Fitting a nanobody to a putative pterin-4-alpha-carbinolamine dehydratase

The target was a putative pterin-4-alpha-carbinolamine dehydratase from an unclassified Elusimicrobiota bacterium, possibly just one domain of that protein. Our site lay mostly on helices, where charged side chains sat among leucines and tyrosines. Every structure and binding effect that follows was predicted by computation, and none was measured at the bench.

Here is the target: MEALKEEEIQEKLRYLPNWKVENNTLVRMQTFPNYLDALEFVYKVGHAAETADHHPDIFMNYKRVTVKYWTHRANGITELDFKMAGIVEKLVTENYHERDAKN

And here is the starting nanobody: QVQLVESGGGSVQAGGSLRLSCAASGSIFNVLIMGWFRQAPGKEREGVAALRVFTGRTYYADSVKGRFTVSLDNAKNTVYLQMNSLKPEDTALYYCAARESLRGGWGQAGPYNYWGQGTQVTVSA

The predicted pose of the binder on its target:
Amino acid sequence: MEALKEEEIQEKLRYLPNWKVENNTLVRMQTFPNYLDALEFVYKVGHAAETADHHPDIFMNYKRVTVKYWTHRANGITELDFKMAGIVEKLVTENYHERDAKN
Amino acid sequence: QVQLVESGGGSVQAGGSLRLSCAASGSIFNVLIMGWFRQAPGKEREGVAALRVFTGRTYYADSVKGRFTVSLDNAKNTVYLQMNSLKPEDTALYYCAARESLRGGWGQAGPYNYWGQGTQVTVSA
């Protein structure tokens, strides 16, 4: 597993428009309509990370959650980080789209 | 995989009460909604009540609001449906169901990944 080069990172980011690179780390921020929805999202992300044995940094500020992925042993962003970003994005779009979050 | 086992069905006179139980086991940590559905002979299966496991939010069909209450015992991984003021039109086979996503309405059967075998409720006039 090796760190991706800048041009490959930018190419993969085109397919993840809600993600950005900050300090060589994939970053996604999501705001939820209420506190318990945010906690539920953190729970789902945590279980997905445990299943993949590849864990993000997660920051929660009230109803806002920031998920950060990078690979410590590669000292950078890898294919696995992008795979996990895709899984997290799918969790959001399938469960926490603004209209669905009201349910 | 999630296994769901319903119990508590039976026969009761109109105005009576029953409590259904649905015990969940297996890989339940991914379940987001537990729901109750019913199907009477000659009718389509319909959503009756549901509970969003993590938040405790509940949902009811208009036909049962005020009469039925869905609840969860986290320690036992069991969802209950308390049915009060029962009517003959509540007669149906009642199913417990579980889903791993929030997409779509709570009462749509398609999104539910796991289903119990059902328990019969019969309400006589």

Residues are numbered sequentially along each chain, not by an antibody scheme. At the outset, the nanobody's first binding loop, CDR1, lay against the target's Glu40, Lys44 and His47. CDR2 reached the stretch from Leu36 to Tyr43 and the terminal Asn103, while CDR3 met Asn95. Each trial altered the current lead, the best design so far, and was compared with it.

Trial 1. Replacing phenylalanine 29 with serine, in CDR1, was predicted to destabilize the complex. The ring had rested on the target's His47, and the serine instead made a backbone hydrogen bond to the target's Tyr43. The binder's Arg57 also lost its hydrogen bond to the target's last residue. The new bond apparently did not make up for those losses.

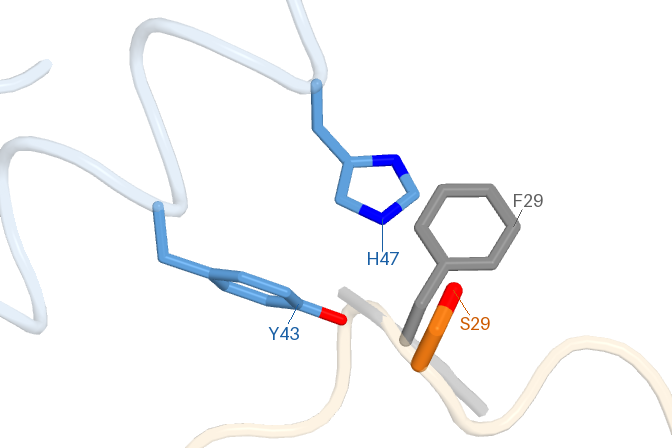
Phenylalanine 29 to serine, with the old side chain gray, the new one orange and the target's Tyr43 and His47 blue. In every panel, a dashed line is a polar contact in that particular model; a bond that most other predictions lack is treated as absent in the text.

Trial 2. Leucine 32 to tryptophan, also in CDR1, came out ahead in the prediction and became the current lead. Leucine had touched the target's Glu40 and Lys44. Tryptophan kept both and reached Asn95 and Tyr96, so the broad ring probably helped by spanning two parts of the site. Backbone hydrogen bonding to Lys44 also shifted from the binder's Asn30 to its Phe29 and Val31.

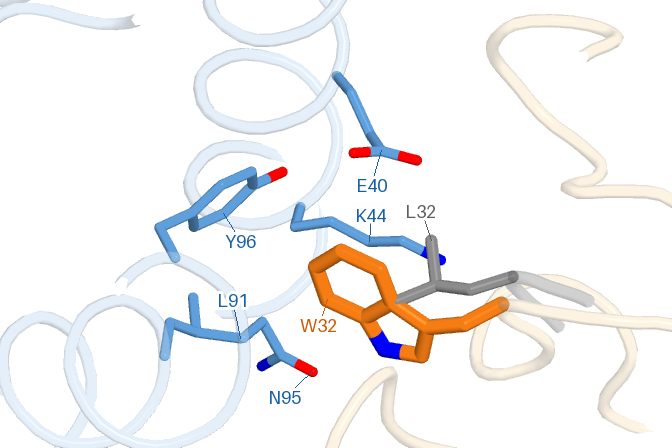
Leucine 32 to tryptophan, among the target's Glu40, Lys44, Leu91, Asn95 and Tyr96.

Trial 3. Arginine 52 to serine, in CDR2, gave a far poorer predicted binder. The arginine had formed salt bridges with the target's Asp37 and Glu40, and without it the nanobody could not be placed reliably. Serine is short and uncharged, which suggested that this acidic pair needed a long, positive partner.

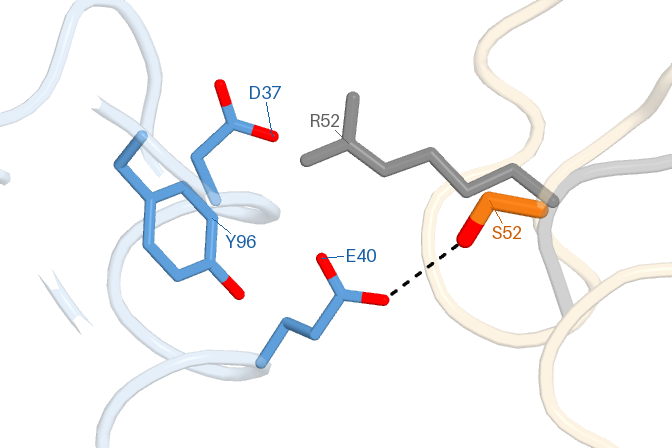
Arginine 52 to serine, beside the target's Asp37, Glu40 and Tyr96.

Trial 4. Two CDR2 replacements, arginine 52 to lysine and arginine 57 to isoleucine, fell far behind in the prediction. Arg52 had held the acidic pair, whereas Arg57 by now only grazed the target's Lys102 and Asn103. No dependable arrangement emerged. Lysine keeps the charge but lacks arginine's wide, forked tip, a plausible handicap, although the isoleucine may have contributed.

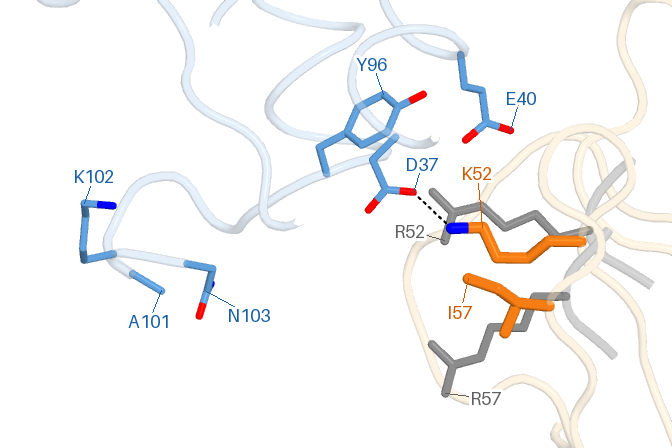
Arginine 52 to lysine and arginine 57 to isoleucine, with the target's Asp37, Glu40, Lys102 and Asn103.

Trial 5. Valine 31 to arginine, in CDR1, was predicted to destabilize the complex severely. The valine's backbone had been hydrogen-bonded to the target's Lys44, and the variant found no convincing position. A long, positive side chain near that lysine may have been repelled, or may have disturbed the loop.

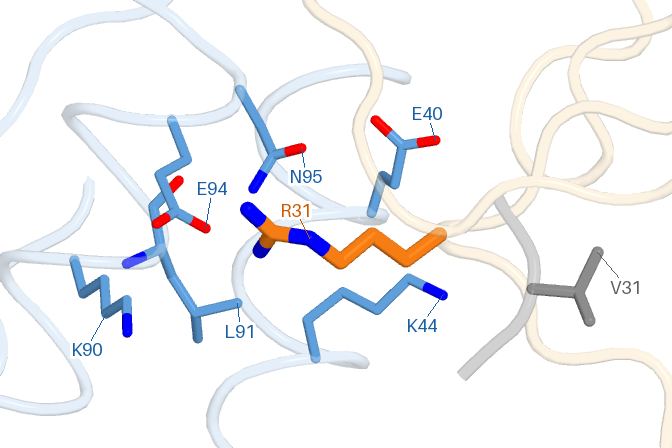
Valine 31 to arginine, laid onto the earlier design's pose near the target's Lys44, Leu91, Glu94 and Asn95.

Trial 6. Phenylalanine 29 to valine, with serine 101 to proline and arginine 103 to proline in CDR3, came out far behind in the prediction. Phe29 had engaged the target's Lys44 and His47, while the two CDR3 residues had only brushed Asn95 and Glu94. The variant's placement was uncertain. Prolines restrict a backbone and could have bent CDR3, but the lost ring was another candidate.

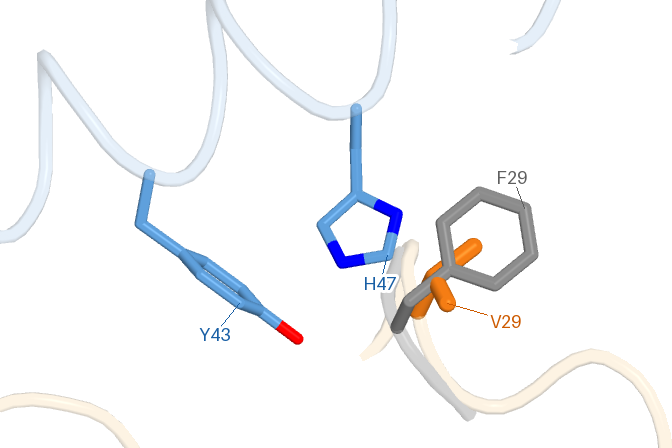
Phenylalanine 29 to valine, laid onto the earlier design's pose beside the target's Tyr43 and His47.

Trial 7. Next came phenylalanine 29 to leucine, threonine 55 to alanine and arginine 103 to methionine, together a much poorer predicted binder. The leucine preserved the contacts with the target's Lys44 and His47, and the methionine settled against Glu94, which arginine had hardly reached. In CDR2, the alanine gave up threonine's packing against the target's Leu36. That loss may have mattered, but the contacts did not readily explain so large a drop.

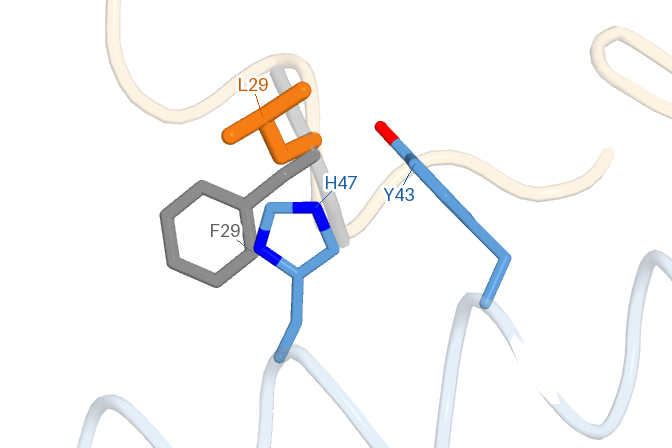
Phenylalanine 29 to leucine, next to the target's Tyr43 and His47.

Trial 8. Asparagine 30 to isoleucine, in CDR1, and arginine 103 to lysine together made a better predicted binder, and both were carried forward. Before and after, position 30 only skimmed the target's Lys44, and position 103 its Glu94. The visible gain was next door, where the binder's Phe29 now leaned on the target's Tyr43. The benefit may have been indirect, and neither replacement could be credited alone.

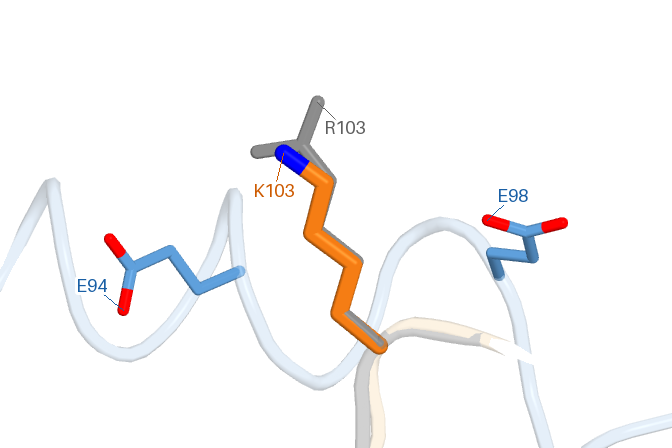
Arginine 103 to lysine, near the target's Glu94 and Glu98.

Trial 9. In CDR3, leucine 102 to isoleucine and lysine 103 to tyrosine were predicted to destabilize the complex greatly. Isoleucine kept leucine's backbone hydrogen bond and packing with the target's Asn95, and added Asp100. Tyrosine, like lysine, made only glancing contact, and the binder's Arg57 regained a salt bridge with the target's Asp37. These contacts left the result unexplained, although losing a positive charge near the target's Glu94 could have played a part.

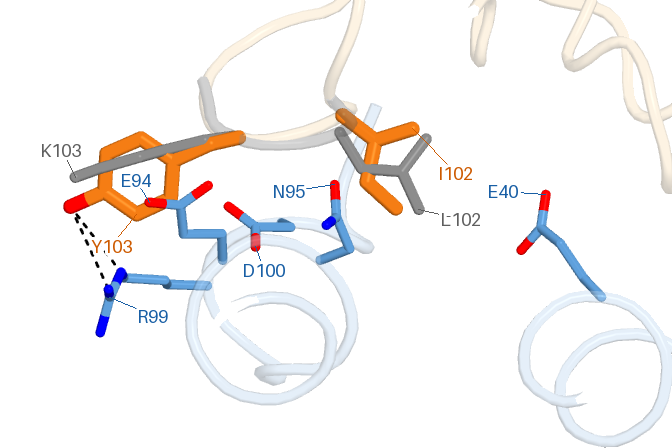
Leucine 102 to isoleucine and lysine 103 to tyrosine, with the target's Glu94, Asn95 and Asp100.

Trial 10. The combination of arginine 52 to lysine, arginine 57 to methionine and glycine 104 to glutamine finished far behind in the prediction, with no trustworthy placement. In the current lead, neither Arg57 nor CDR3's Gly104 had a lasting contact, while Arg52 bridged the target's Asp37 and Glu40 despite the like charge of its nearby Arg99. Suspicion again fell on the lysine, though it was not tested alone.

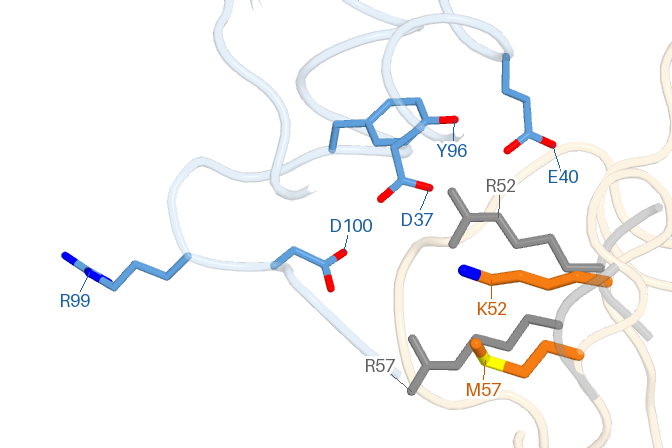
Arginine 52 to lysine and arginine 57 to methionine, near the target's Asp37, Glu40 and Arg99.

Trial 11. Threonine 55 to isoleucine and leucine 102 to tyrosine yielded a far poorer predicted binder. The threonine had lain against the target's Leu36 and the leucine against its Asn95, but the variant could not be positioned with confidence. Both new side chains were larger, so crowding at either spot was a possible cause.

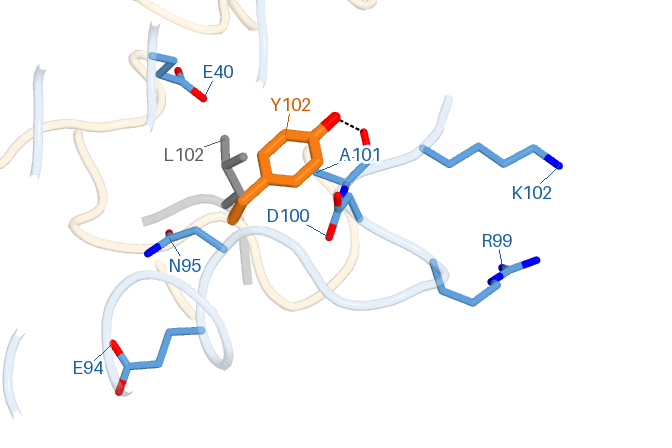
Leucine 102 to tyrosine, with the target's Glu94, Asn95, Arg99 and Asp100.

Trial 12. Phenylalanine 54 to proline, in CDR2, was predicted to destabilize the complex sharply. The ring had covered the target's Leu39, Glu40 and Tyr43, and with proline no reliable pose remained. Proline offers less hydrophobic reach and constrains the backbone, so it may have both uncovered this patch and distorted the loop carrying Arg52.

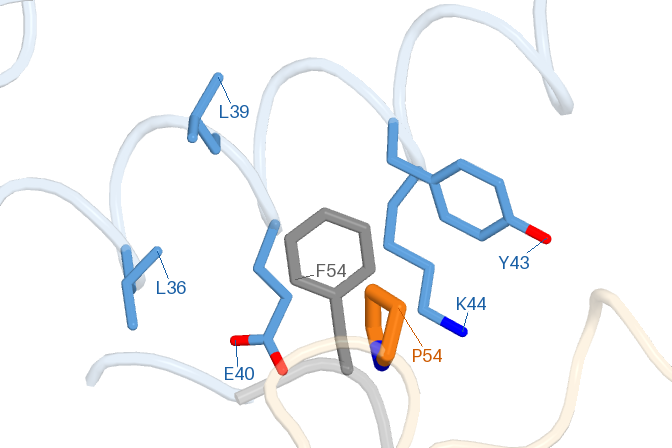
Phenylalanine 54 to proline, facing the target's Leu39, Glu40 and Tyr43.

Trial 13. Three CDR1 replacements, phenylalanine 29 to histidine, valine 31 to isoleucine and tryptophan 32 to phenylalanine, came out ahead in the prediction and all entered the current lead. Histidine maintained the packing with the target's Tyr43 and His47, and positions 29 and 31 kept their backbone hydrogen bonds to Lys44. Phenylalanine retained tryptophan's partners and added the target's Leu91. The smaller ring may have nestled better, but its share of the gain was not isolated.

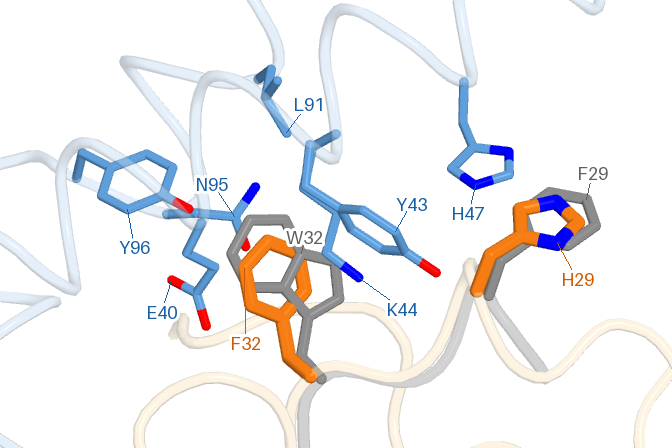
Tryptophan 32 to phenylalanine and phenylalanine 29 to histidine, with the target's Tyr43, Lys44, His47, Leu91 and Tyr96.

Trial 14. Phenylalanine 54 to leucine came out about level in the prediction, so the current lead stayed. Leucine no longer reached the target's Leu39 but still lay against Glu40 and Tyr43. A sizeable hydrophobic side chain seemed to be enough here, even without a ring.

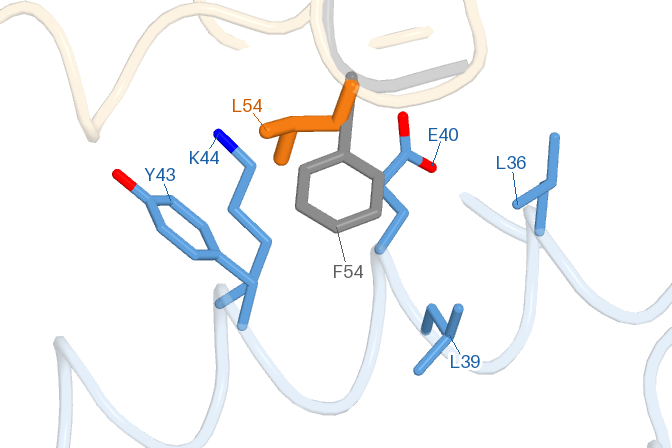
Phenylalanine 54 to leucine, against the target's Leu39, Glu40 and Tyr43.

Trial 15. Phenylalanine 54 to leucine, now with serine 101 to threonine and glycine 107 to serine in CDR3, left the predicted stability essentially unchanged and was not kept. The leucine again lost only the target's Leu39. The threonine brushed Glu94 as well as Asn95, and position 107 still had no persistent contact. Modest changes at the fringe appeared to be tolerated.

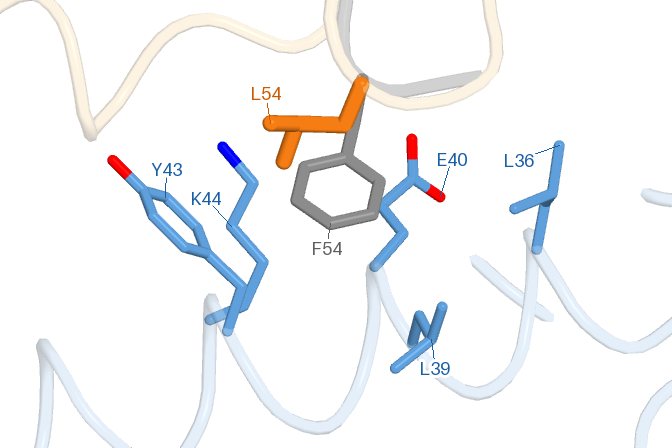
Phenylalanine 54 to leucine in this combination, with the target's Leu36, Leu39, Glu40 and Tyr43.

Trial 16. With phenylalanine 54 to tyrosine and arginine 57 to histidine, the nanobody was a much poorer predicted binder. The tyrosine exchanged the target's Leu39 for Lys44 and hydrogen-bonded to Tyr43. The histidine lost the salt bridge that Arg57 made with Asp37 in the current lead, and the binder's Phe32 slipped off the target's Tyr96. Either the lost charge or a shift forced by the hydroxyl could have been responsible.

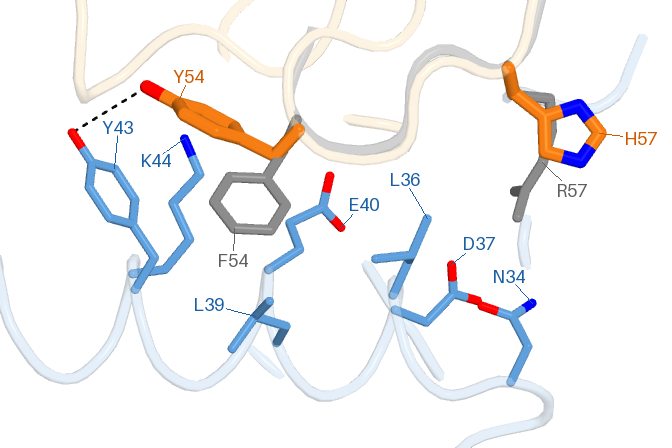
Phenylalanine 54 to tyrosine and arginine 57 to histidine, with the target's Asp37, Leu39, Tyr43 and Lys44.

Trial 17. Histidine 29 to aspartate and phenylalanine 32 to glutamate were predicted to destabilize the complex heavily. The two rings had covered the target from Tyr43 and His47 across to Leu91 and Tyr96, and the acidic variant had no credible placement. Despite the target's positive Lys44, carboxylates probably suited this surface poorly, being costly to bury and liable to repel its Glu40.

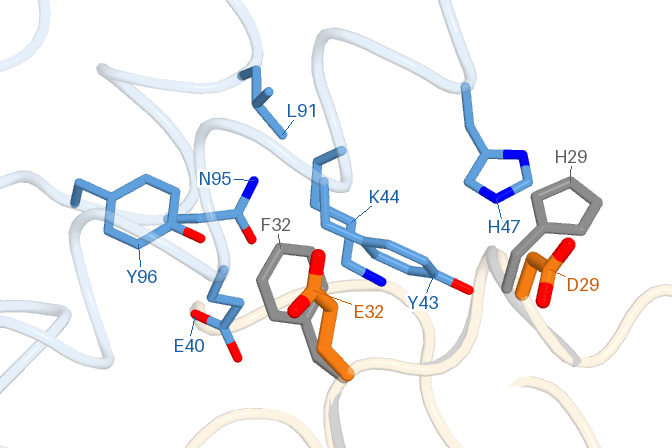
Phenylalanine 32 to glutamate and histidine 29 to aspartate, laid onto the earlier design's pose near the target's Glu40, Lys44, His47 and Tyr96.

Trial 18. Valine 53 to isoleucine, in CDR2, with phenylalanine 54 to leucine, was neither a better nor a poorer predicted binder to any clear degree, and was not adopted. Position 53 made no regular contact with either side chain, so the extra carbon presumably had little to touch. The leucine once more held the target's Glu40 and Tyr43 but not Leu39.

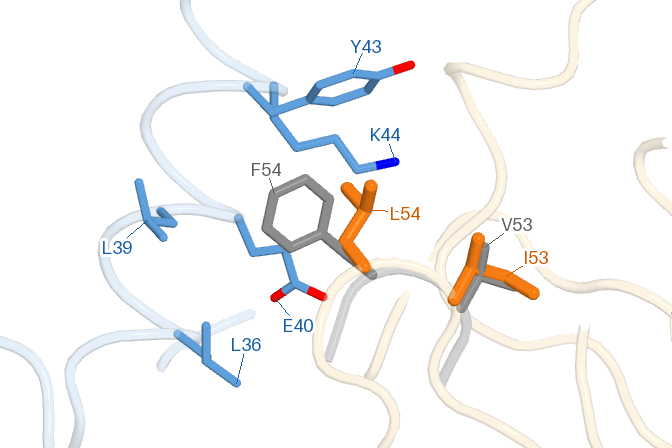
Phenylalanine 54 to leucine and valine 53 to isoleucine, with the target's Leu39, Glu40 and Tyr43.

The best design overall was therefore the one from trial 13, carrying His29, Ile30, Ile31, Phe32 and Lys103. It was a far better predicted binder than the start, with a confidently modelled interface.

Its sequence was: QVQLVESGGGSVQAGGSLRLSCAASGSIHIIFIMGWFRQAPGKEREGVAALRVFTGRTYYADSVKGRFTVSLDNAKNTVYLQMNSLKPEDTALYYCAARESLKGGWGQAGPYNYWGQGTQVTVSA

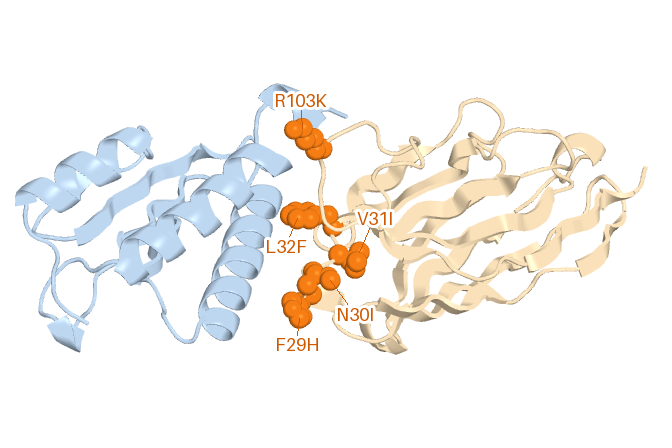
The whole final complex, with the target pale blue, the binder pale orange and side chains that differ from the start as orange spheres.

So what did this target want? In CDR1, the predictions favored an aromatic ring at position 32, reaching from the target's Glu40 and Lys44 to Asn95 and Tyr96, and in the best design to Leu91. They favored another ring at 29, against the target's Tyr43 and His47, and valine or isoleucine at 31, with backbone hydrogen bonds from both positions to Lys44.

In CDR2, they favored arginine at 52 for the target's Asp37 and Glu40, and phenylalanine or leucine at 54 against its Tyr43. The best design also kept Thr55 on the target's Leu36, Arg57 paired with its Asp37, and Leu102 on its Asn95, while Lys103 lay against its Asp100. Those four positions were only changed in combinations, so their needs remained less certain.

The predictions argued against serine at 29 or 52, arginine at 31 and proline at 54 and, from combined replacements, against lysine at 52 and acids at 29 and 32. Overall, they favored rings across the helices and an arginine at the acidic pair, while extra contacts alone were no guarantee of a better predicted binder.